Target: the DUF6894 domain-containing protein from Alphaproteobacteria.

Target sequence: MPRYYFDAYDQSDLTRDEEGIHCDLRSEIQERAIDALPDMARDALPNGPNHDFRIQVRDESDRVVFRATLTLTSEWFEGGPAR

Starting binder, a nanobody: EVQLQASGGGLVQAGGSLRLSCAASGRTSIVGDMAWFRQAPGKEREFVTAISRRGDSTSYTDSVKGRFTISRDNAKNTVYLEMNSLKPEDTAVYYCATRTIFERSPLDERSAYHYWGQGTQVTVSS

Computed backbone of the complex, before any changes:
């Protein structure tokens, strides 16, 4: 049964998955990776004007087979408070 | 690597109340659903209750429904168990556990919980 390893990046902070999850279908991998991103963002934001979250999924041969990224960017325009 | 530290156990008379807490530390960004299990002397560790990461879904074993309440504070990476109307049958070591944000199994699936605390003793005297 194939296992896949879901590494989580909060900016440059890597949490490497040492346990893995058995997945048979591409959709299982995709849904698990993508569903995690809003949870990470809810806990970490706000934290600066730019923030990246990324899930990289590895197979048992340590090859990346799937990646999902959630990116926040924000900016001020004229008309906001001076500082 | 996630470490869990449970506390709040003790000795209480039947009908009494206790509040357990369990704080997660280490790489907490991947901490997902959190649960309490318990093990009475001579018995298998059994599921008590769990709460989803967002706090919007809970599960309770039948024998504790209406008496126990699980909650969590994600800012503190801490889960709580309020135990009311305690019975001698609730006597056990209570273990907190967590699974990663990638787990999709039912909340009561013990094999999906990979990080465990050392437990805290709850003793309910008659």

The structures and outcomes below are computed, not measured: they are what a structure prediction model expects, and real binding may differ.

## Round 1: R53→N + F102→W

R53→N sits in the binder's second loop (CDR2) and F102→W in its long third loop (CDR3), with residues numbered sequentially along each chain. Together the swaps are predicted to diminish binding. The model does not settle on a docked pose before or after, so no contact can explain the loss. In chemical terms, N53 gives up a positive charge and W102 is a bulkier aromatic than phenylalanine. The starting design remains the running best.

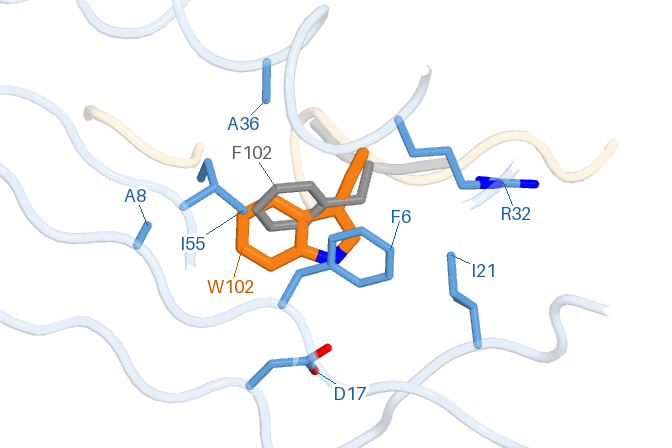
Close-up of F102→W, with the old side chain in gray, the new one in orange and the target's F6, R32, A36 and I55 in blue. In every panel, a dashed line is a polar contact in that particular model; a bond that most other predictions lack is treated as absent in the text.

## Round 2: R54→D + R104→E

R54→D in CDR2 and R104→E in CDR3 each replace a positive side chain with a negative one. The modelled interaction gets weaker, and the starting design stays in place. The docking is again unsettled on both sides of the comparison. One plausible reading is that this binder needs positive charge in these loops, but the pair cannot say at which position.

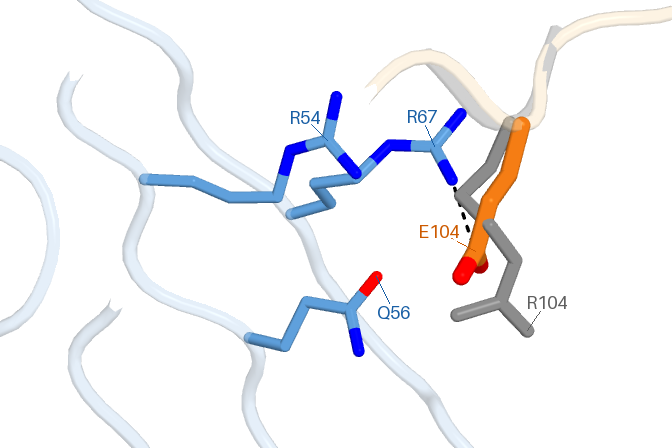
Close-up of R104→E, with the old binder laid onto the new pose, near the target's R54, Q56 and R67.

## Round 3: E103→K + R104→D

These neighbors in CDR3 trade charges: E103→K turns negative to positive, and R104→D does the reverse. Predicted affinity decreases, so neither swap is kept. The total charge of the pair is unchanged, which hints that the order of charges along the loop may matter. Without a dependable pose, that stays a guess.

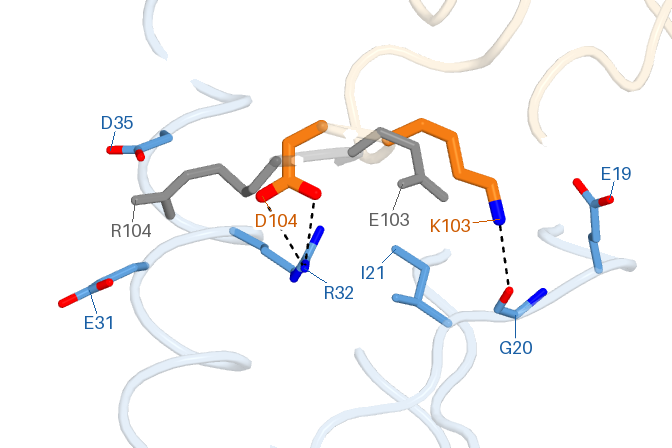
Close-up of E103→K and R104→D beside the target's E19, I21, R32 and D35.

## Round 4: I30→Y + E103→W

I30→Y, in the first loop (CDR1), adds an aromatic ring with a hydroxyl, while E103→W in CDR3 exchanges a charged side chain for a large aromatic one. The design is predicted to bind more weakly, and the running best is unchanged. Neither version has a pose firm enough to assign contacts. Added bulk may be hard to accommodate, though the swaps were tested only as a pair.

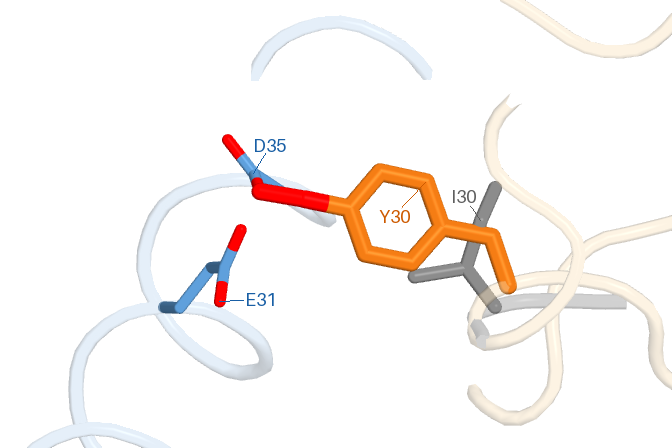
Close-up of I30→Y, with the old binder laid onto the new pose, near the target's E31 and D35.

## Round 5: I30→F + R104→E

I30→F puts a purely hydrophobic ring in CDR1, and R104→E reverses the charge in CDR3. The result is a predicted loss, and the starting design carries on. There is still no reliable pose from which to read contacts. The lost positive charge at 104 is a reasonable suspect, but the larger side chain at 30 could equally contribute.

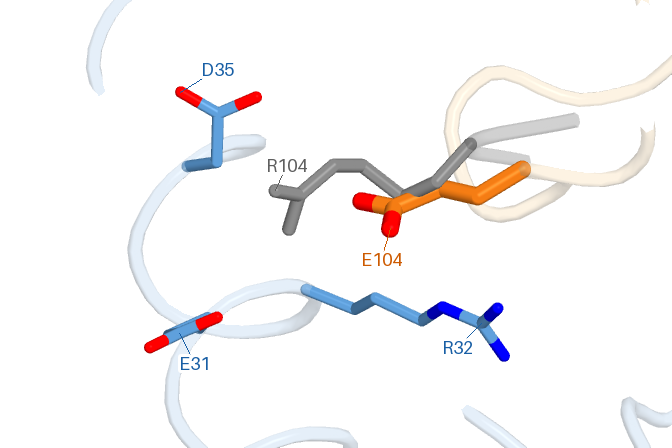
Close-up of R104→E beside the target's E31, R32 and D35.

## Round 6: R53→K + F102→V

R53→K keeps the positive charge in CDR2 on a different side chain, while F102→V shrinks an aromatic residue in CDR3 to a small aliphatic one. Binding is predicted to weaken, so both are dropped. The contacts remain undefined. Since the charge at 53 is preserved, the smaller hydrophobic surface at 102 may be the costlier change, but this round does not separate them.

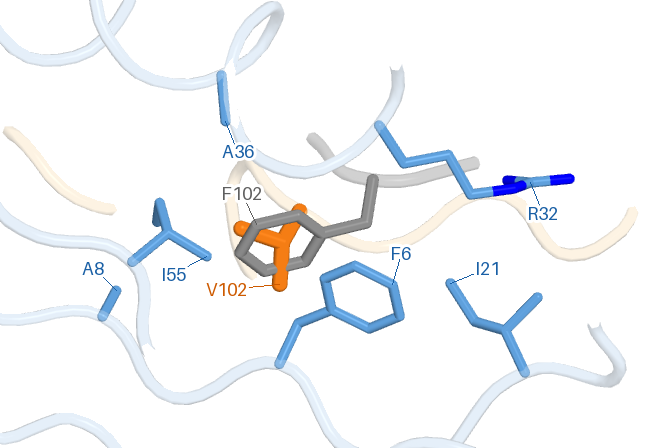
Close-up of F102→V beside the target's F6, I21, R32, A36 and I55.

## Round 7: R27→P + R104→D

R27→P removes a charged, flexible side chain from CDR1 and puts in a rigid proline; R104→D reverses a charge in CDR3. Predicted affinity holds about level, and the running best stays as it was. With no trustworthy pose, the contacts cannot say whether both swaps are neutral or whether one offsets the other.

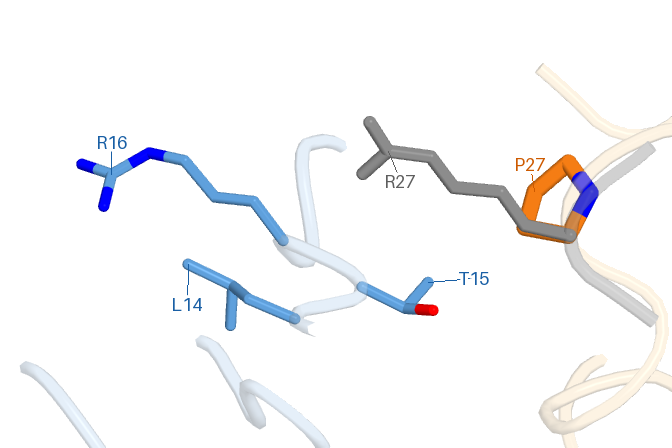
Close-up of R27→P beside the target's L14, T15 and R16.

## Round 8: F102→V + E103→D

Both swaps trim CDR3: F102→V loses an aromatic ring, and E103→D keeps its negative charge on a shorter side chain. The modelled interaction weakens, and the starting design is retained. The pose is too uncertain to show what is lost. Reduced hydrophobic surface at 102 is a likely contributor, with the shorter acid at 103 not ruled out.

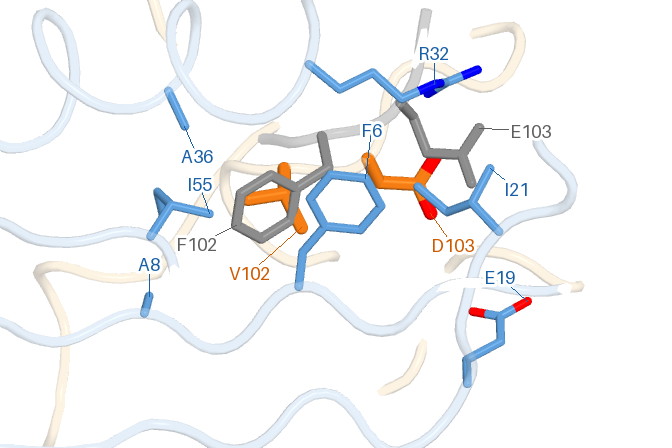
Close-up of F102→V and E103→D beside the target's F6, E19, I21, R32 and A36.

## Round 9: R53→T + R54→P

Two adjacent arginines in CDR2 go at once: R53→T leaves a small polar side chain, and R54→P a rigid, uncharged one. The pair is predicted to diminish binding and is not carried forward. No contacts can be assigned with confidence. Losing two positive charges together is the simplest explanation, though proline may also reshape the loop.

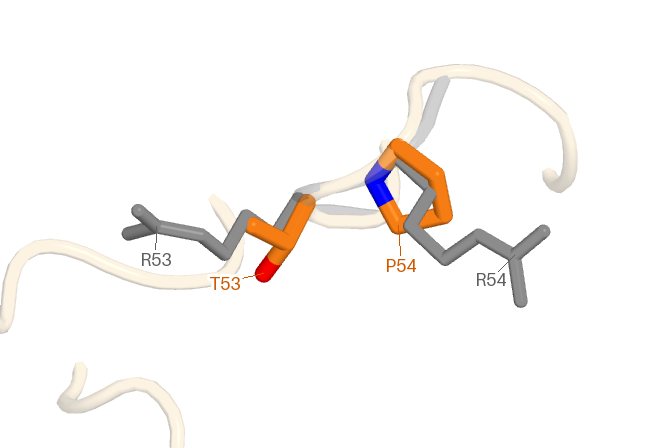
Close-up of R53→T and R54→P, with the old binder laid onto the new pose; no target residue is near enough to be drawn.

## Round 10: R53→Y + I101→Y

Tyrosine goes in twice, replacing a charged residue in CDR2 (R53→Y) and an aliphatic one in CDR3 (I101→Y). Predicted affinity drops, and the starting design is still the one to beat. The pose gives no firm contacts here either. A polar, bulky ring may suit position 101 less well than a compact aliphatic side chain, but the lost charge at 53 is an alternative.

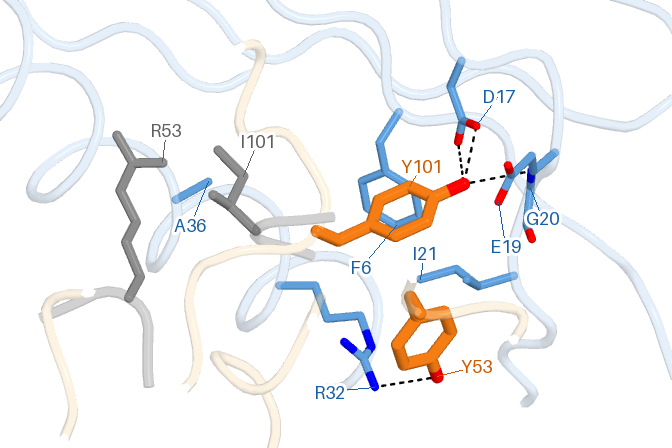
Close-up of R53→Y and I101→Y beside the target's F6, D17, I21, R32 and A36.

## Round 11: R53→K + I101→L

R53→K keeps the positive charge in CDR2, and I101→L moves a branch point in a CDR3 side chain of the same size. The design is predicted to bind more tightly, and both swaps are carried forward. The docking now becomes definite. K53 lies against the target's D39 and forms a salt bridge with D43, while L101 sits against A36 and D39. Lysine's charge suits this acidic stretch of helix, though the earlier contacts are unknown and the credit is shared.

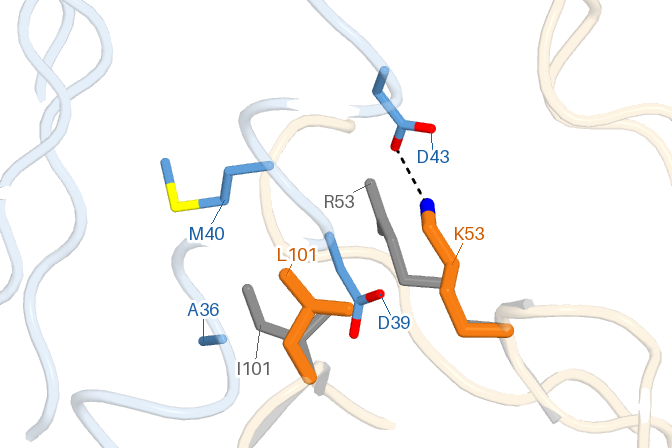
Close-up of R53→K and I101→L beside the target's A36, D39, M40 and D43.

## Round 12: R104→K + Y115→N

R104→K exchanges one positive side chain for another, and Y115→N, late in CDR3, replaces an aromatic ring with a small polar group. This brings a predicted gain, and the pair joins the running best. Yet the listed contacts do not change: residue 104 rests against the target's R32 and pairs with D35 before and after, and residue 115 has no lasting contact with the target either way. The contacts leave the improvement unexplained.

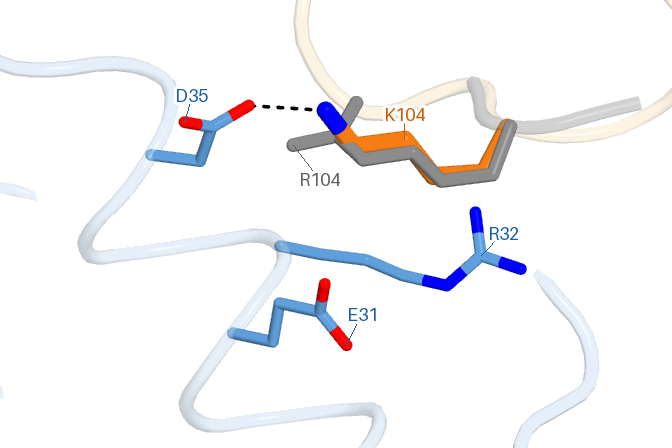
Close-up of R104→K beside the target's E31, R32 and D35.

## Round 13: R27→D + L101→V

R27→D reverses a charge in CDR1, and L101→V shortens a hydrophobic side chain in CDR3. The modelled interaction becomes much weaker, a large loss, and neither swap is kept. Residue 27 only grazes the target's T15 in both versions. V101 still touches A36 but no longer reaches D39, as its smaller size would suggest. That may be part of the cost; the charge reversal may be another.

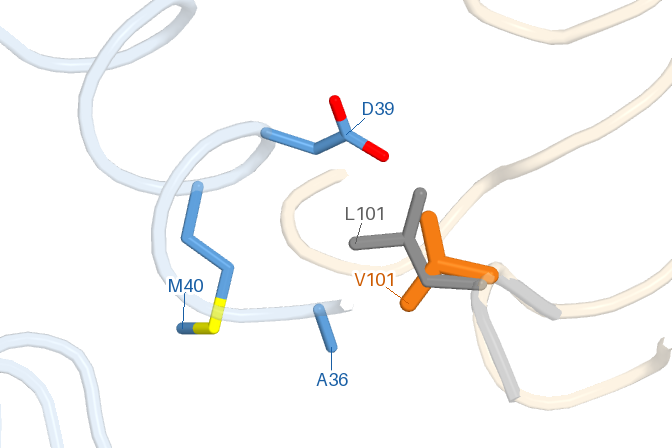
Close-up of L101→V beside the target's A36, D39 and M40.

## Round 14: E103→Y + H114→N

Both swaps are in CDR3: E103→Y replaces an acid with an aromatic ring, and H114→N replaces a ring with a smaller polar side chain. Binding is predicted to get weaker, so the running best stands. Residue 103 rests against the target's I21 before and after. Residue 114 keeps its place against E19, and N114 even adds a hydrogen bond there. The contacts do not account for the loss.

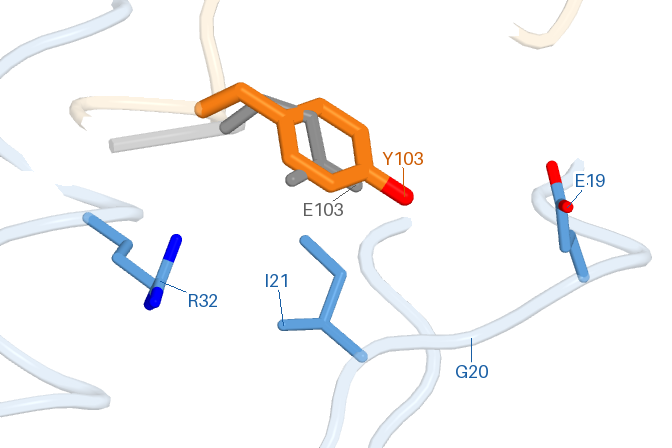
Close-up of E103→Y beside the target's E19, G20, I21 and R32.

## Round 15: K53→R + L101→I

K53→R and L101→I restore the starting residues at both positions, now in the context of K104 and N115. Predicted affinity decreases, and K53 and L101 stay. R53 keeps the contact with the target's D39 and the salt bridge with D43, and adds a hydrogen bond to D39's backbone. I101 holds A36 but trades D39 for M40. Meanwhile, the binder's R54 comes close to the target's R42, and that repulsion between like charges may be what hurts.

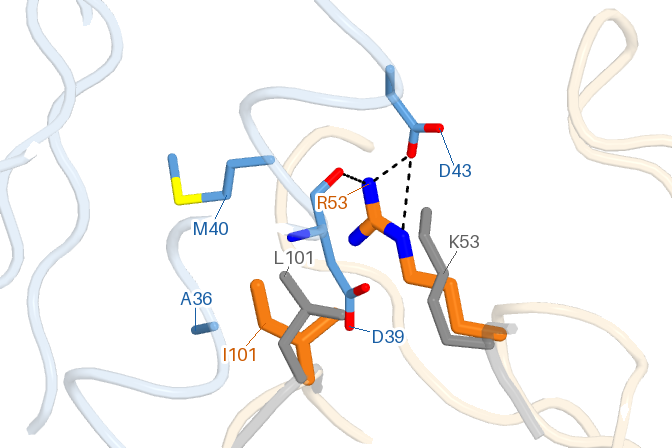
Close-up of K53→R and L101→I beside the target's A36, D39, M40 and D43.

## Round 16: S29→R + K53→R

S29→R places a long, charged side chain in CDR1, and K53→R again swaps one positive residue for another in CDR2. The new design is predicted to bind more weakly and is set aside. On paper it gains contacts: R29 keeps the hydrogen bond to the target's T15 that S29 had, adds a salt bridge with D13 and touches D10. R53 retains its contacts with D39 and D43. Nothing in that list explains the loss, a reminder that more contacts need not mean a better prediction.

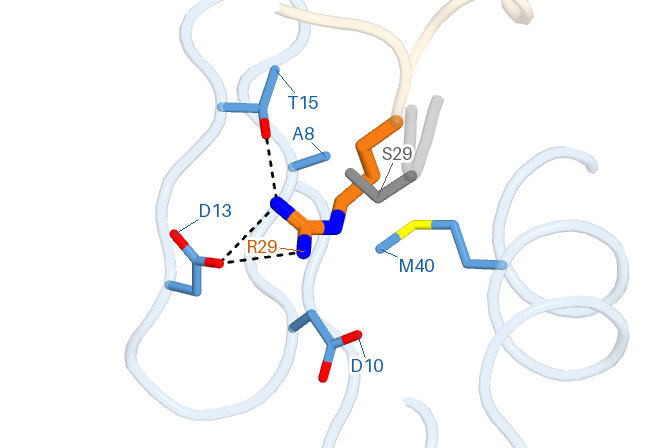
Close-up of S29→R beside the target's A8, D10, D13, T15 and M40.

## Round 17: S29→L + I30→V

Both swaps are in CDR1: S29→L replaces a small polar residue with a larger hydrophobic one, and I30→V trims an aliphatic side chain. Together they are predicted to boost binding, and they enter the running best. S29's hydrogen bond to the target's T15 goes, but L29 now lies against A8, D10 and M40. V30 makes only slight contact with A8 and T15, where I30 had sat more firmly on T15. Hydrophobic contact by L29 with A8 and M40 probably outweighs what is lost.

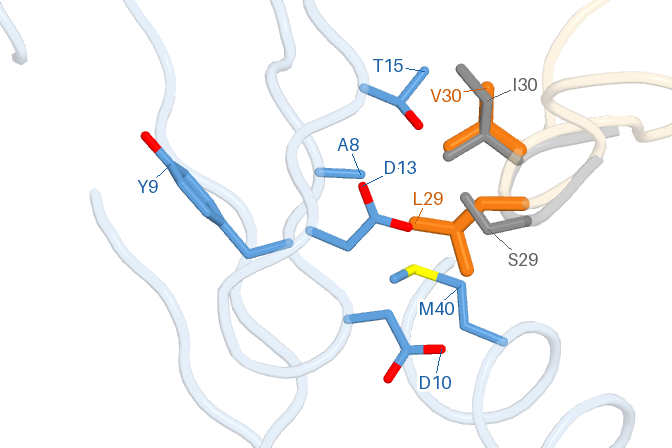
Close-up of S29→L and I30→V beside the target's A8, D10, T15 and M40.

## The final design

The overall best is the round 17 design, with a large predicted improvement over the start. It carries L29, V30, K53, L101, K104 and N115.

Final binder sequence: EVQLQASGGGLVQAGGSLRLSCAASGRTLVVGDMAWFRQAPGKEREFVTAISKRGDSTSYTDSVKGRFTISRDNAKNTVYLEMNSLKPEDTAVYYCATRTLFEKSPLDERSAYHNWGQGTQVTVSS

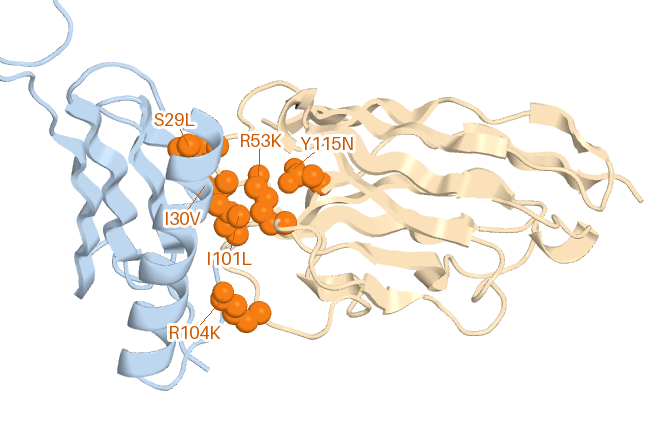
The whole final complex, with the target in pale blue, the binder in pale orange and the side chains that differ from the start as orange spheres.

## What this target wants from a binder

The predictions favor a binder that combines positive charge with compact hydrophobic contact. The target's helix offers acids at D35, D39 and D43. In the final model, the binder's K104, R54 and K53 form salt bridges with them in that order, while R27 pairs with D13 on a strand. Positive side chains look like the safe choice at all four positions. The evidence is least clear at 27 and 104, because R27→P with R104→D came out level. At 53, lysine is favored over arginine in the later designs, though every test included a second swap.

Between those charges, position 101 favors leucine, which rests against A36 and D39; isoleucine, valine and tyrosine all appeared in weaker designs. F102 reaches F6, A33, A36 and I55, and neither tryptophan nor valine improved on it in any pairing. At 29, a hydrophobic leucine looks better than serine or arginine. At 30, valine came with the gain, while the aromatic swaps came with losses.

E103 sits against I21, and none of its four replacements helped, though the contacts do not show why. H114 is also best left alone on the evidence of one paired test. What to avoid, then, is negative charge facing the acidic helix, a shortened side chain at 101 or 102, and trusting a longer contact list by itself.